# Design review: a nanobody against a DUF59 domain-containing protein

The target was a DUF59 domain-containing protein from Chloroflexota.

Target sequence: MDRDQLQKDVIKRLQSVIDPETGVDIVRMRLIQDITIDDEGNICYVFKPSSPLCPIAVPLALSIMRAISEVPGIMRQKIEVKEYSQAEALTELLQNLFKI

Starting nanobody, numbered sequentially: QVQLQESGGGLVQAGGSLRLSCAVSGSSFSIYTMDWYRQAPGKQRELVASLFEDGTTNYADSVKGRFTITRDNAKNTVYLQMNSLKPEDTAVYYCHADAFKVRGKIEFYDYWGQGTQVTVSS

Predicted complex (target, then binder):
Amino acid sequence: MDRDQLQKDVIKRLQSVIDPETGVDIVRMRLIQDITIDDEGNICYVFKPSSPLCPIAVPLALSIMRAISEVPGIMRQKIEVKEYSQAEALTELLQNLFKI
Amino acid sequence: QVQLQESGGGLVQAGGSLRLSCAVSGSSFSIYTMDWYRQAPGKQRELVASLFEDGTTNYADSVKGRFTITRDNAKNTVYLQMNSLKPEDTAVYYCHADAFKVRGKIEFYDYWGQGTQVTVSS
């Protein structure tokens, strides 16, 4: 596996996820942080909505997870939600949906 | 560090053309997007054009069809070709880079040039 290329592919795919309220991609908005990718294609990352009460946090998180799942070479993902009023509940929900 | 140096600004008459250059230098970061922003007096800085690592581009509606962002990898330089210039294009133009480096985690960085003045007379 070319880990450098996988890192670029992940960033590129995440740039396709657009916040519908701003029209700006979530990477430029820094909504995704602490990305780690190991040699087996396991990715871990933090989703930080633009505000603690972001009304689109759930659908945006799902779009992010789908985008990452579509990157060739990613085998499993673990999302953690932070700085959101329902962070713990949403983290648990999302991790149960994608048991990778 | 990434360093960005703009050039090519100046005074031009409405309807004219100008090409801005952004020379990119520095070490060991992966640049994944190059941008041009502009800031007119008394206004907030606004995104004008983006060039993504895969070669795709995006433009503000106000400049679509008139401005073109391109890259010369051999010269490590990004260009903004500005045609059909209007007085409302008057601004300081900034080159910007979105970059990352990996140190256990992917870390994101913003780099800015010093700006170059473009003045379009009517």

All structures and binding outcomes here are computed predictions, with no affinity measurements behind them.

## Step 1: F108L

F108L, in CDR3, was predicted to weaken binding greatly. The phenylalanine had rested against target I11, V27, R30 and I35, and with leucine no reliable binding pose emerged. Leucine is hydrophobic too, so this largely nonpolar patch probably needed the broader surface of an aromatic ring. The starting design remained the baseline.

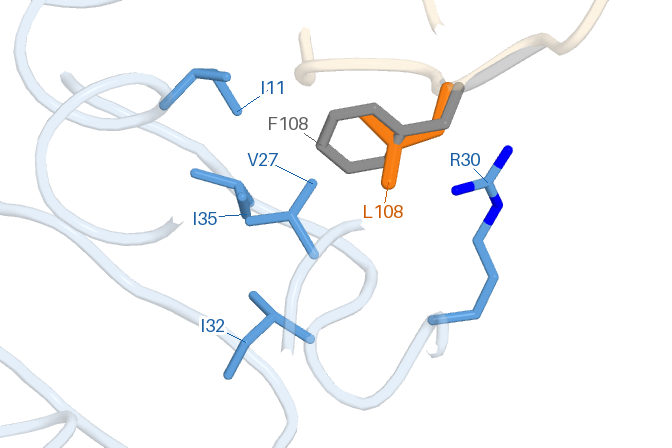
F108L beside target I11, V27, R30, I32 and I35, with the old side chain gray, the new one orange and target residues blue. Throughout, dashed lines are the polar contacts of just the one model drawn; the text goes by what most predictions agree on, which may be fewer bonds.

## Step 2: D35S/E53R/Y109E

The D35S/E53R/Y109E variant was expected to be a much weaker binder, and it could not be placed with confidence. In the baseline, CDR1 D35 formed a salt bridge with target R28, while CDR2 E53 and CDR3 Y109 grazed target K8 and R30, respectively. Removing acidic groups near basic ones was a plausible cause, but the effects of the three changes could not be separated.

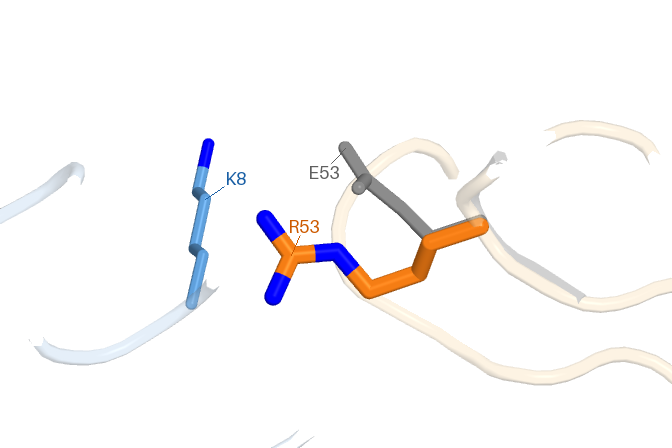
E53R near target K8, with the variant laid onto the baseline pose.

## Step 3: S28I/T33L/F108L

Combining S28I/T33L/F108L was expected to hurt badly, and the binding pose became uncertain. In CDR1, S28 had made no lasting contact, whereas T33 had hydrogen-bonded to target Q15, which a leucine side chain cannot do. Since F108L had been damaging alone, the result said little about either CDR1 change.

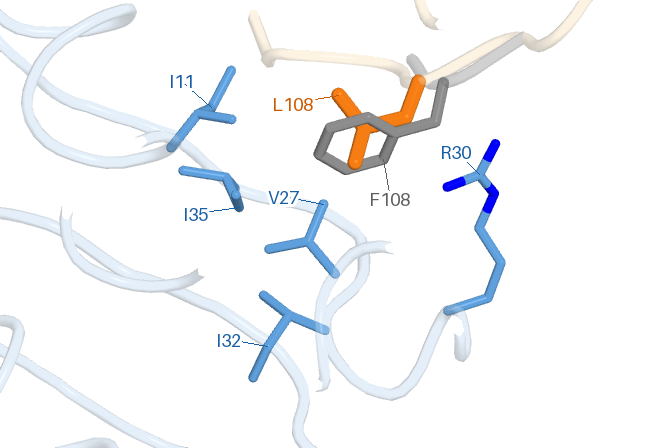
F108L among target I11, V27, R30, I32 and I35.

## Step 4: I106V

Predicted binding weakened sharply with I106V, in CDR3. The isoleucine had contacted target Q7, I11 and I35, and its backbone had hydrogen-bonded to that of target I35. Valine is just one carbon smaller, yet it gave no dependable pose, suggesting that this baseline tolerated little loss of packing.

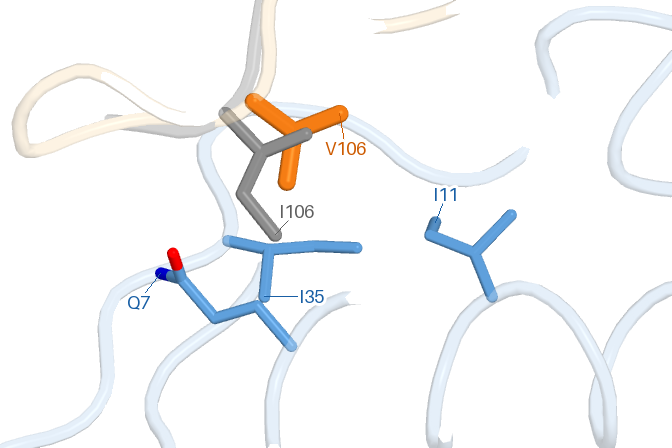
I106V beside target Q7, I11 and I35.

## Step 5: D35I

D35I, in CDR1, was expected to give a far weaker binder. It removed the carboxylate that had paired with target R28, and no convincing complex was modelled. The likely problem was that isoleucine offers an arginine neither an opposite charge nor a side-chain hydrogen bond.

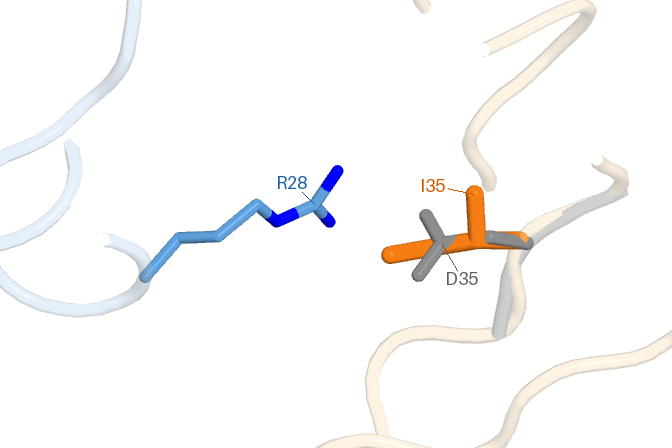
D35I near target R28, with the variant superimposed on the baseline pose.

## Step 6: V102S

V102S, in CDR3, was predicted to strengthen binding. Valine had only brushed target Q7, while serine hydrogen-bonded to it, and binder S50 gained a hydrogen bond to target R28. A small hydroxyl-bearing side chain apparently suited this polar part of the target helix. The variant became the baseline.

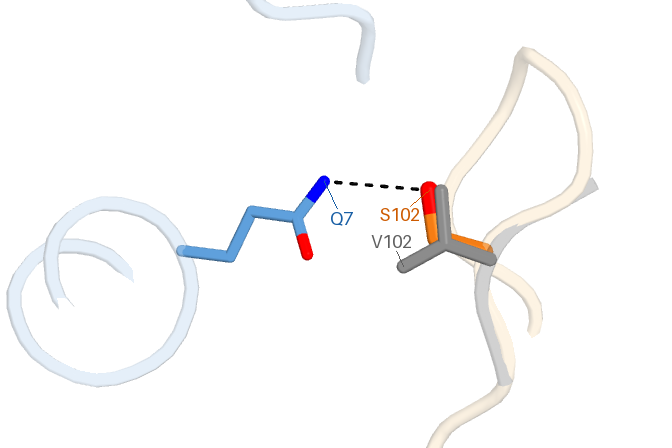
V102S beside target Q7.

## Step 7: S102G

At the same position, S102G was expected to hurt. Glycine gave up the hydrogen bond to target Q7, and binder K105 lost its salt bridge with target D34. New hydrogen bonds, from binder Y32 to target R30 and between the backbones of binder G104 and target I37, did not appear to compensate. Serine's advantage thus seemed to involve its hydroxyl as well as its small size.

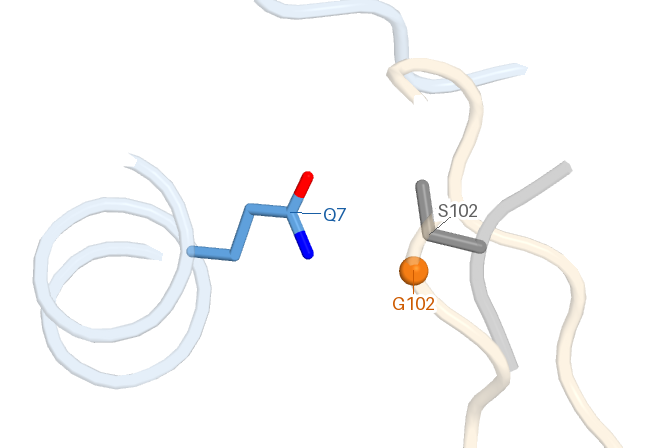
S102G next to target Q7.

## Step 8: E53W

A large drop in binding strength was predicted for E53W, in CDR2. In this baseline, the glutamate formed a salt bridge with target K8. Tryptophan instead lay against target Q5 and K8, and bulk on that polar surface was probably a poor substitute for a matching charge.

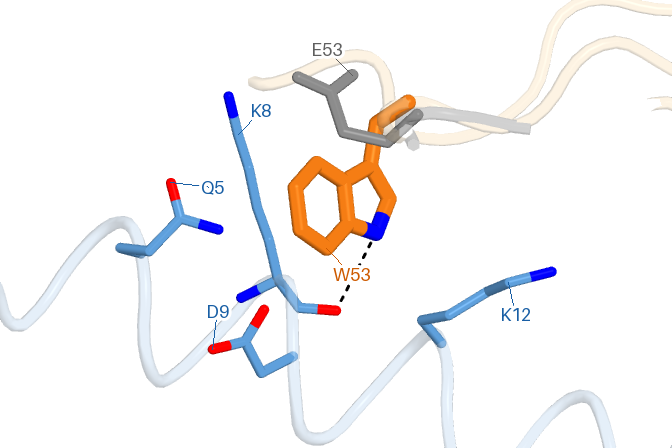
E53W with target Q5, K8, D9 and K12.

## Step 9: F108W

F108W, in CDR3, was expected to help. Tryptophan kept the contacts with target I11, V27 and R30 but lost that with I35, and the pose shifted. Binder Y32 gained packing and a hydrogen bond with target D25, while binder T33 switched its hydrogen bond from target Q15 to R28. The links from binder Y37 to target R28 and from binder E53 to target K8 disappeared.

The larger ring may have covered the hydrophobic patch better, although the rearrangement could also have contributed. The baseline now carried V102S/F108W.

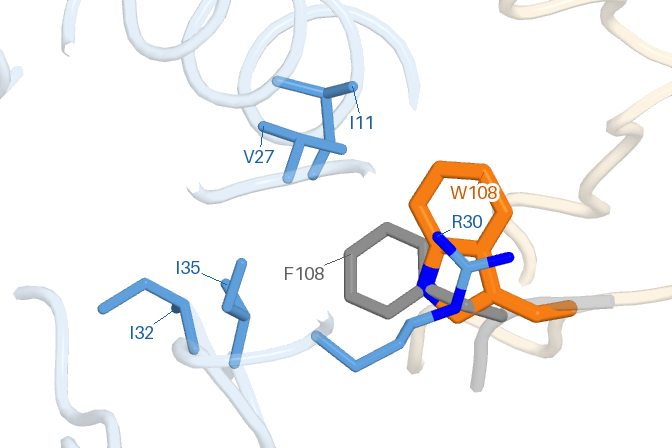
F108W among target I11, V27, R30, I32 and I35.

## Step 10: F52H

With F52H, in CDR2, the nanobody was expected to be a weaker binder. Histidine stayed against target Q15, as phenylalanine had, and added a hydrogen bond to it. Binder Y32, S102 and I106 also gained contacts, while T33 lost its hydrogen bond to target R28. The contacts did not clearly explain the decline.

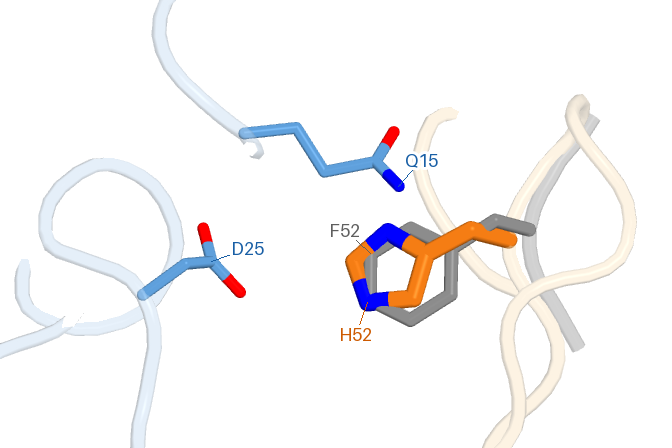
F52H near target Q15 and D25.

## Step 11: F52H/F100Y/I106V

Together, F52H/F100Y/I106V were predicted to weaken binding substantially. H52 again hydrogen-bonded to target Q15, and Y100, in CDR3, retained the phenylalanine's contacts with target K8 and I11. V106 added contact with target I11 and a backbone hydrogen bond to target I35.

Elsewhere, binder S102 and G104 lost their hydrogen bonds to target D4, and binder T33 no longer packed against target R28. A less well anchored CDR3 tip may have mattered, but no single change could be blamed.

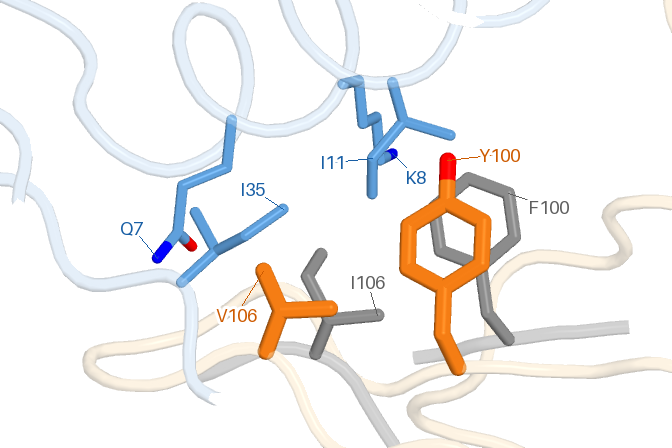
I106V and F100Y beside target Q7, K8, I11 and I35.

## Step 12: T33V/F100Y/W108F

T33V/F100Y/W108F was expected to hurt. V33, lacking threonine's hydroxyl, lost the hydrogen bond to target R28 and scarcely reached it. Y100 kept contact with target I11 but not K8, and F108 regained target I35. As the pose shifted, binder Y32 exchanged target D25 for R30, and binder D54 paired with target K12. Undoing the tryptophan of step 9 was one plausible cost among these changes.

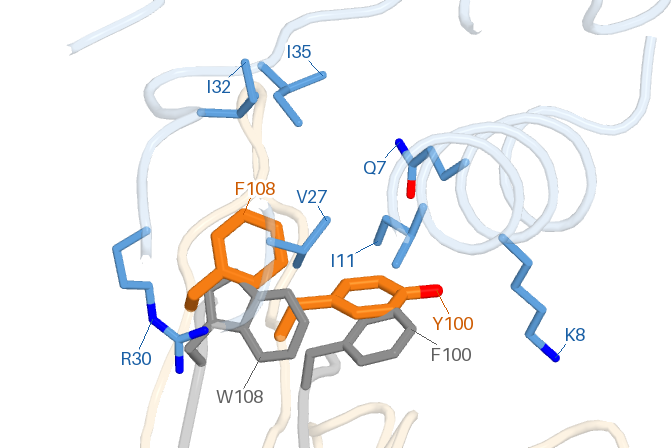
W108F and F100Y with target Q7, K8, I11, V27, R30, I32 and I35.

## Step 13: I106V

On the V102S/F108W baseline, I106V was predicted to weaken binding, though less severely than in step 4. Valine kept the contacts with target Q7 and I35, adding I11 and a backbone hydrogen bond to I35. Binder D110 gained a salt bridge with target R30, while binder G104 lost its hydrogen bond to target D4. These mostly favorable-looking differences left the outcome unexplained.

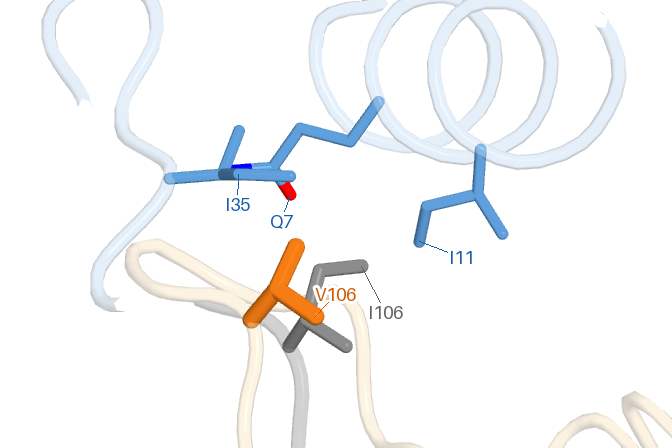
I106V next to target Q7, I11 and I35.

## Step 14: K101A

A much weaker binder was expected from K101A, in CDR3. Neither lysine nor alanine touched the target consistently. However, neighboring S102 and G104 lost their hydrogen bonds to target D4, and S102 left target K8, even as binder D110 paired with target R30. The lysine may have acted indirectly, by supporting the loop's shape.

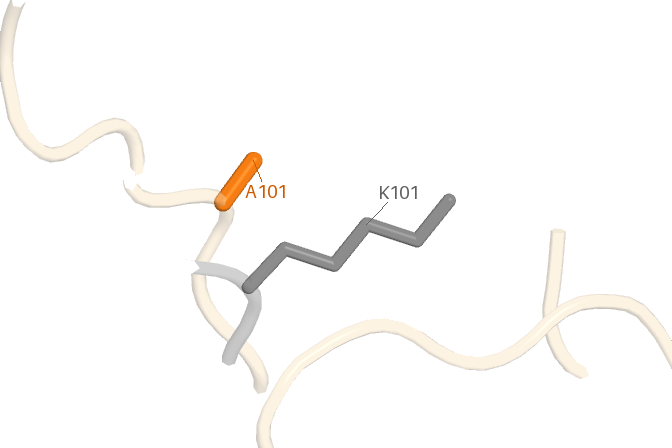
K101A, with no target residue close enough to be drawn.

## Step 15: S102K

S102K was expected to hurt severely. Serine had nestled against target D4 and K8 and hydrogen-bonded to the D4 backbone, whereas the lysine variant had no trustworthy pose. A long, positive side chain may have been crowded there or repelled by target K8.

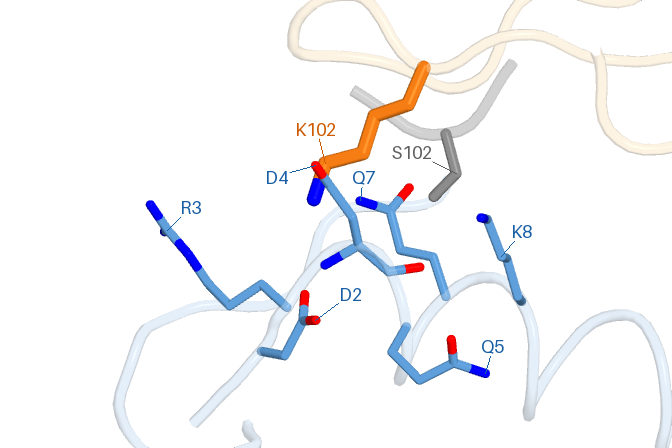
S102K near target D2, R3, D4, Q5, Q7 and K8, with the variant laid onto the baseline pose.

## Step 16: Y32I/F100Y/I106V

Y32I/F100Y/I106V was predicted to strengthen binding greatly. In CDR1, Y32 had touched target I11, Q15, D25 and V27, while its isoleucine replacement touched only I11. Y100 also kept target I11 and released K8. V106 added target I11 and a backbone hydrogen bond to target I35.

Around them, binder T33 moved its hydrogen bond from target R28 back to Q15, binder Y37 bonded to R28 again, and binder D54 met target K12. Binder S102 lost its bond to target D4.

A smaller residue at binder position 32 may have let the surfaces settle together differently, especially as the other two changes had fared poorly in step 11. Still, Y32I was never tested alone, so the credit belonged to the combination. All three changes entered the baseline.

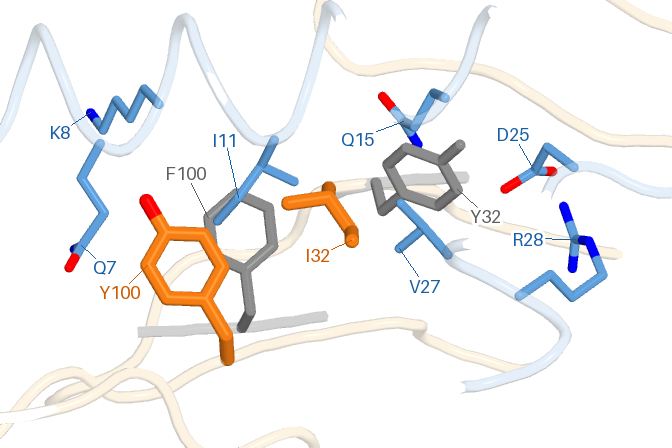
Y32I and F100Y among target Q7, K8, I11, Q15, D25, V27 and R28.

## Step 17: D35W

Binding was predicted to be far weaker with D35W, in CDR1. The salt bridge with target R28 gave way to a glancing contact, and that arginine hydrogen-bonded to binder H96 instead of S50. As in step 5, losing the negative charge was the likeliest explanation.

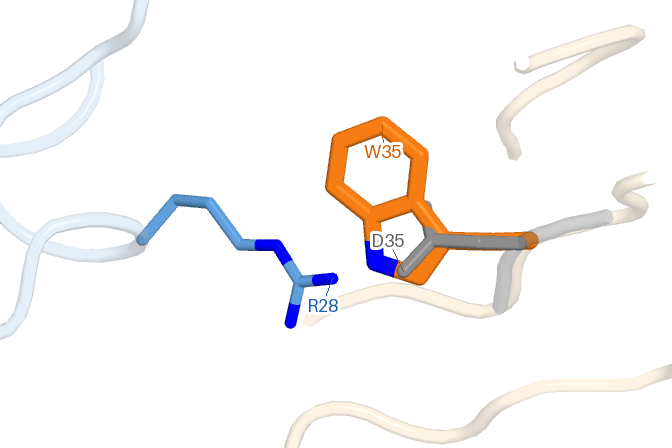
D35W beside target R28.

## Step 18: I32H/Y100F/W108L

The I32H/Y100F/W108L variant was expected to be a much weaker binder, and its placement was unresolved. Binder I32 and Y100 had both leaned on target I11. W108 had covered target I11, V27, R30 and I35 and hydrogen-bonded to the backbone of target I32. Leucine lacks both the ring and its hydrogen-bond donor, making it a suspect in light of step 1, though the other changes may have contributed.

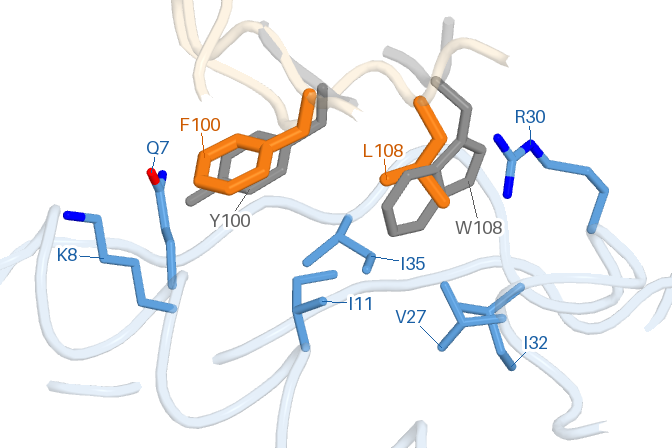
W108L and Y100F with target Q7, K8, I11, V27, R30, I32 and I35.

## Final design: Y32I/F100Y/V102S/I106V/F108W

The best design came from step 16. It was expected to be a far stronger binder than the starting nanobody, and its interface was modelled with confidence.

Final sequence: QVQLQESGGGLVQAGGSLRLSCAVSGSSFSIITMDWYRQAPGKQRELVASLFEDGTTNYADSVKGRFTITRDNAKNTVYLQMNSLKPEDTAVYYCHADAYKSRGKVEWYDYWGQGTQVTVSS

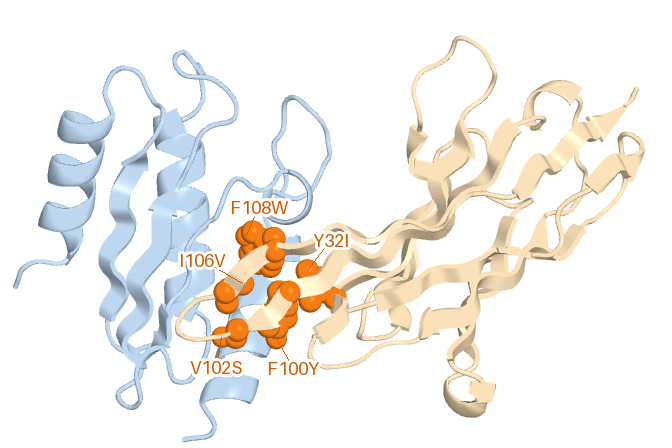
The whole final complex, with the target pale blue, the binder pale orange and side chains that differ from the start as orange spheres.

## What the predictions favor for this target

The predictions favored hydrophobic cover for target I11 and nearby V27 and I35. At binder position 108, tryptophan was preferred to phenylalanine, and every leucine variant fared badly. Binder I32, Y100 and V106 converged on target I11, with V106 also pairing backbones with target I35. Those three were supported only as a set, since I106V alone was predicted to weaken binding on both baselines where it was tried.

Around that patch, the models favored complementary charges. The clearest case was binder D35 opposite target R28, backed by hydrogen bonds from Y37 and S50. Binder D98 and D110 paired with target R30, binder D54 with target K12, and binder K105 with target D34, although these binder positions were never varied.

At the edges, the preferred binder residues were a small, polar serine at 102, phenylalanine at 52 and lysine at 101, despite that lysine's lack of steady contact. The predictions argued against removing the acid at binder position 35, shrinking 108, placing tryptophan at 53, or putting glycine or lysine at 102.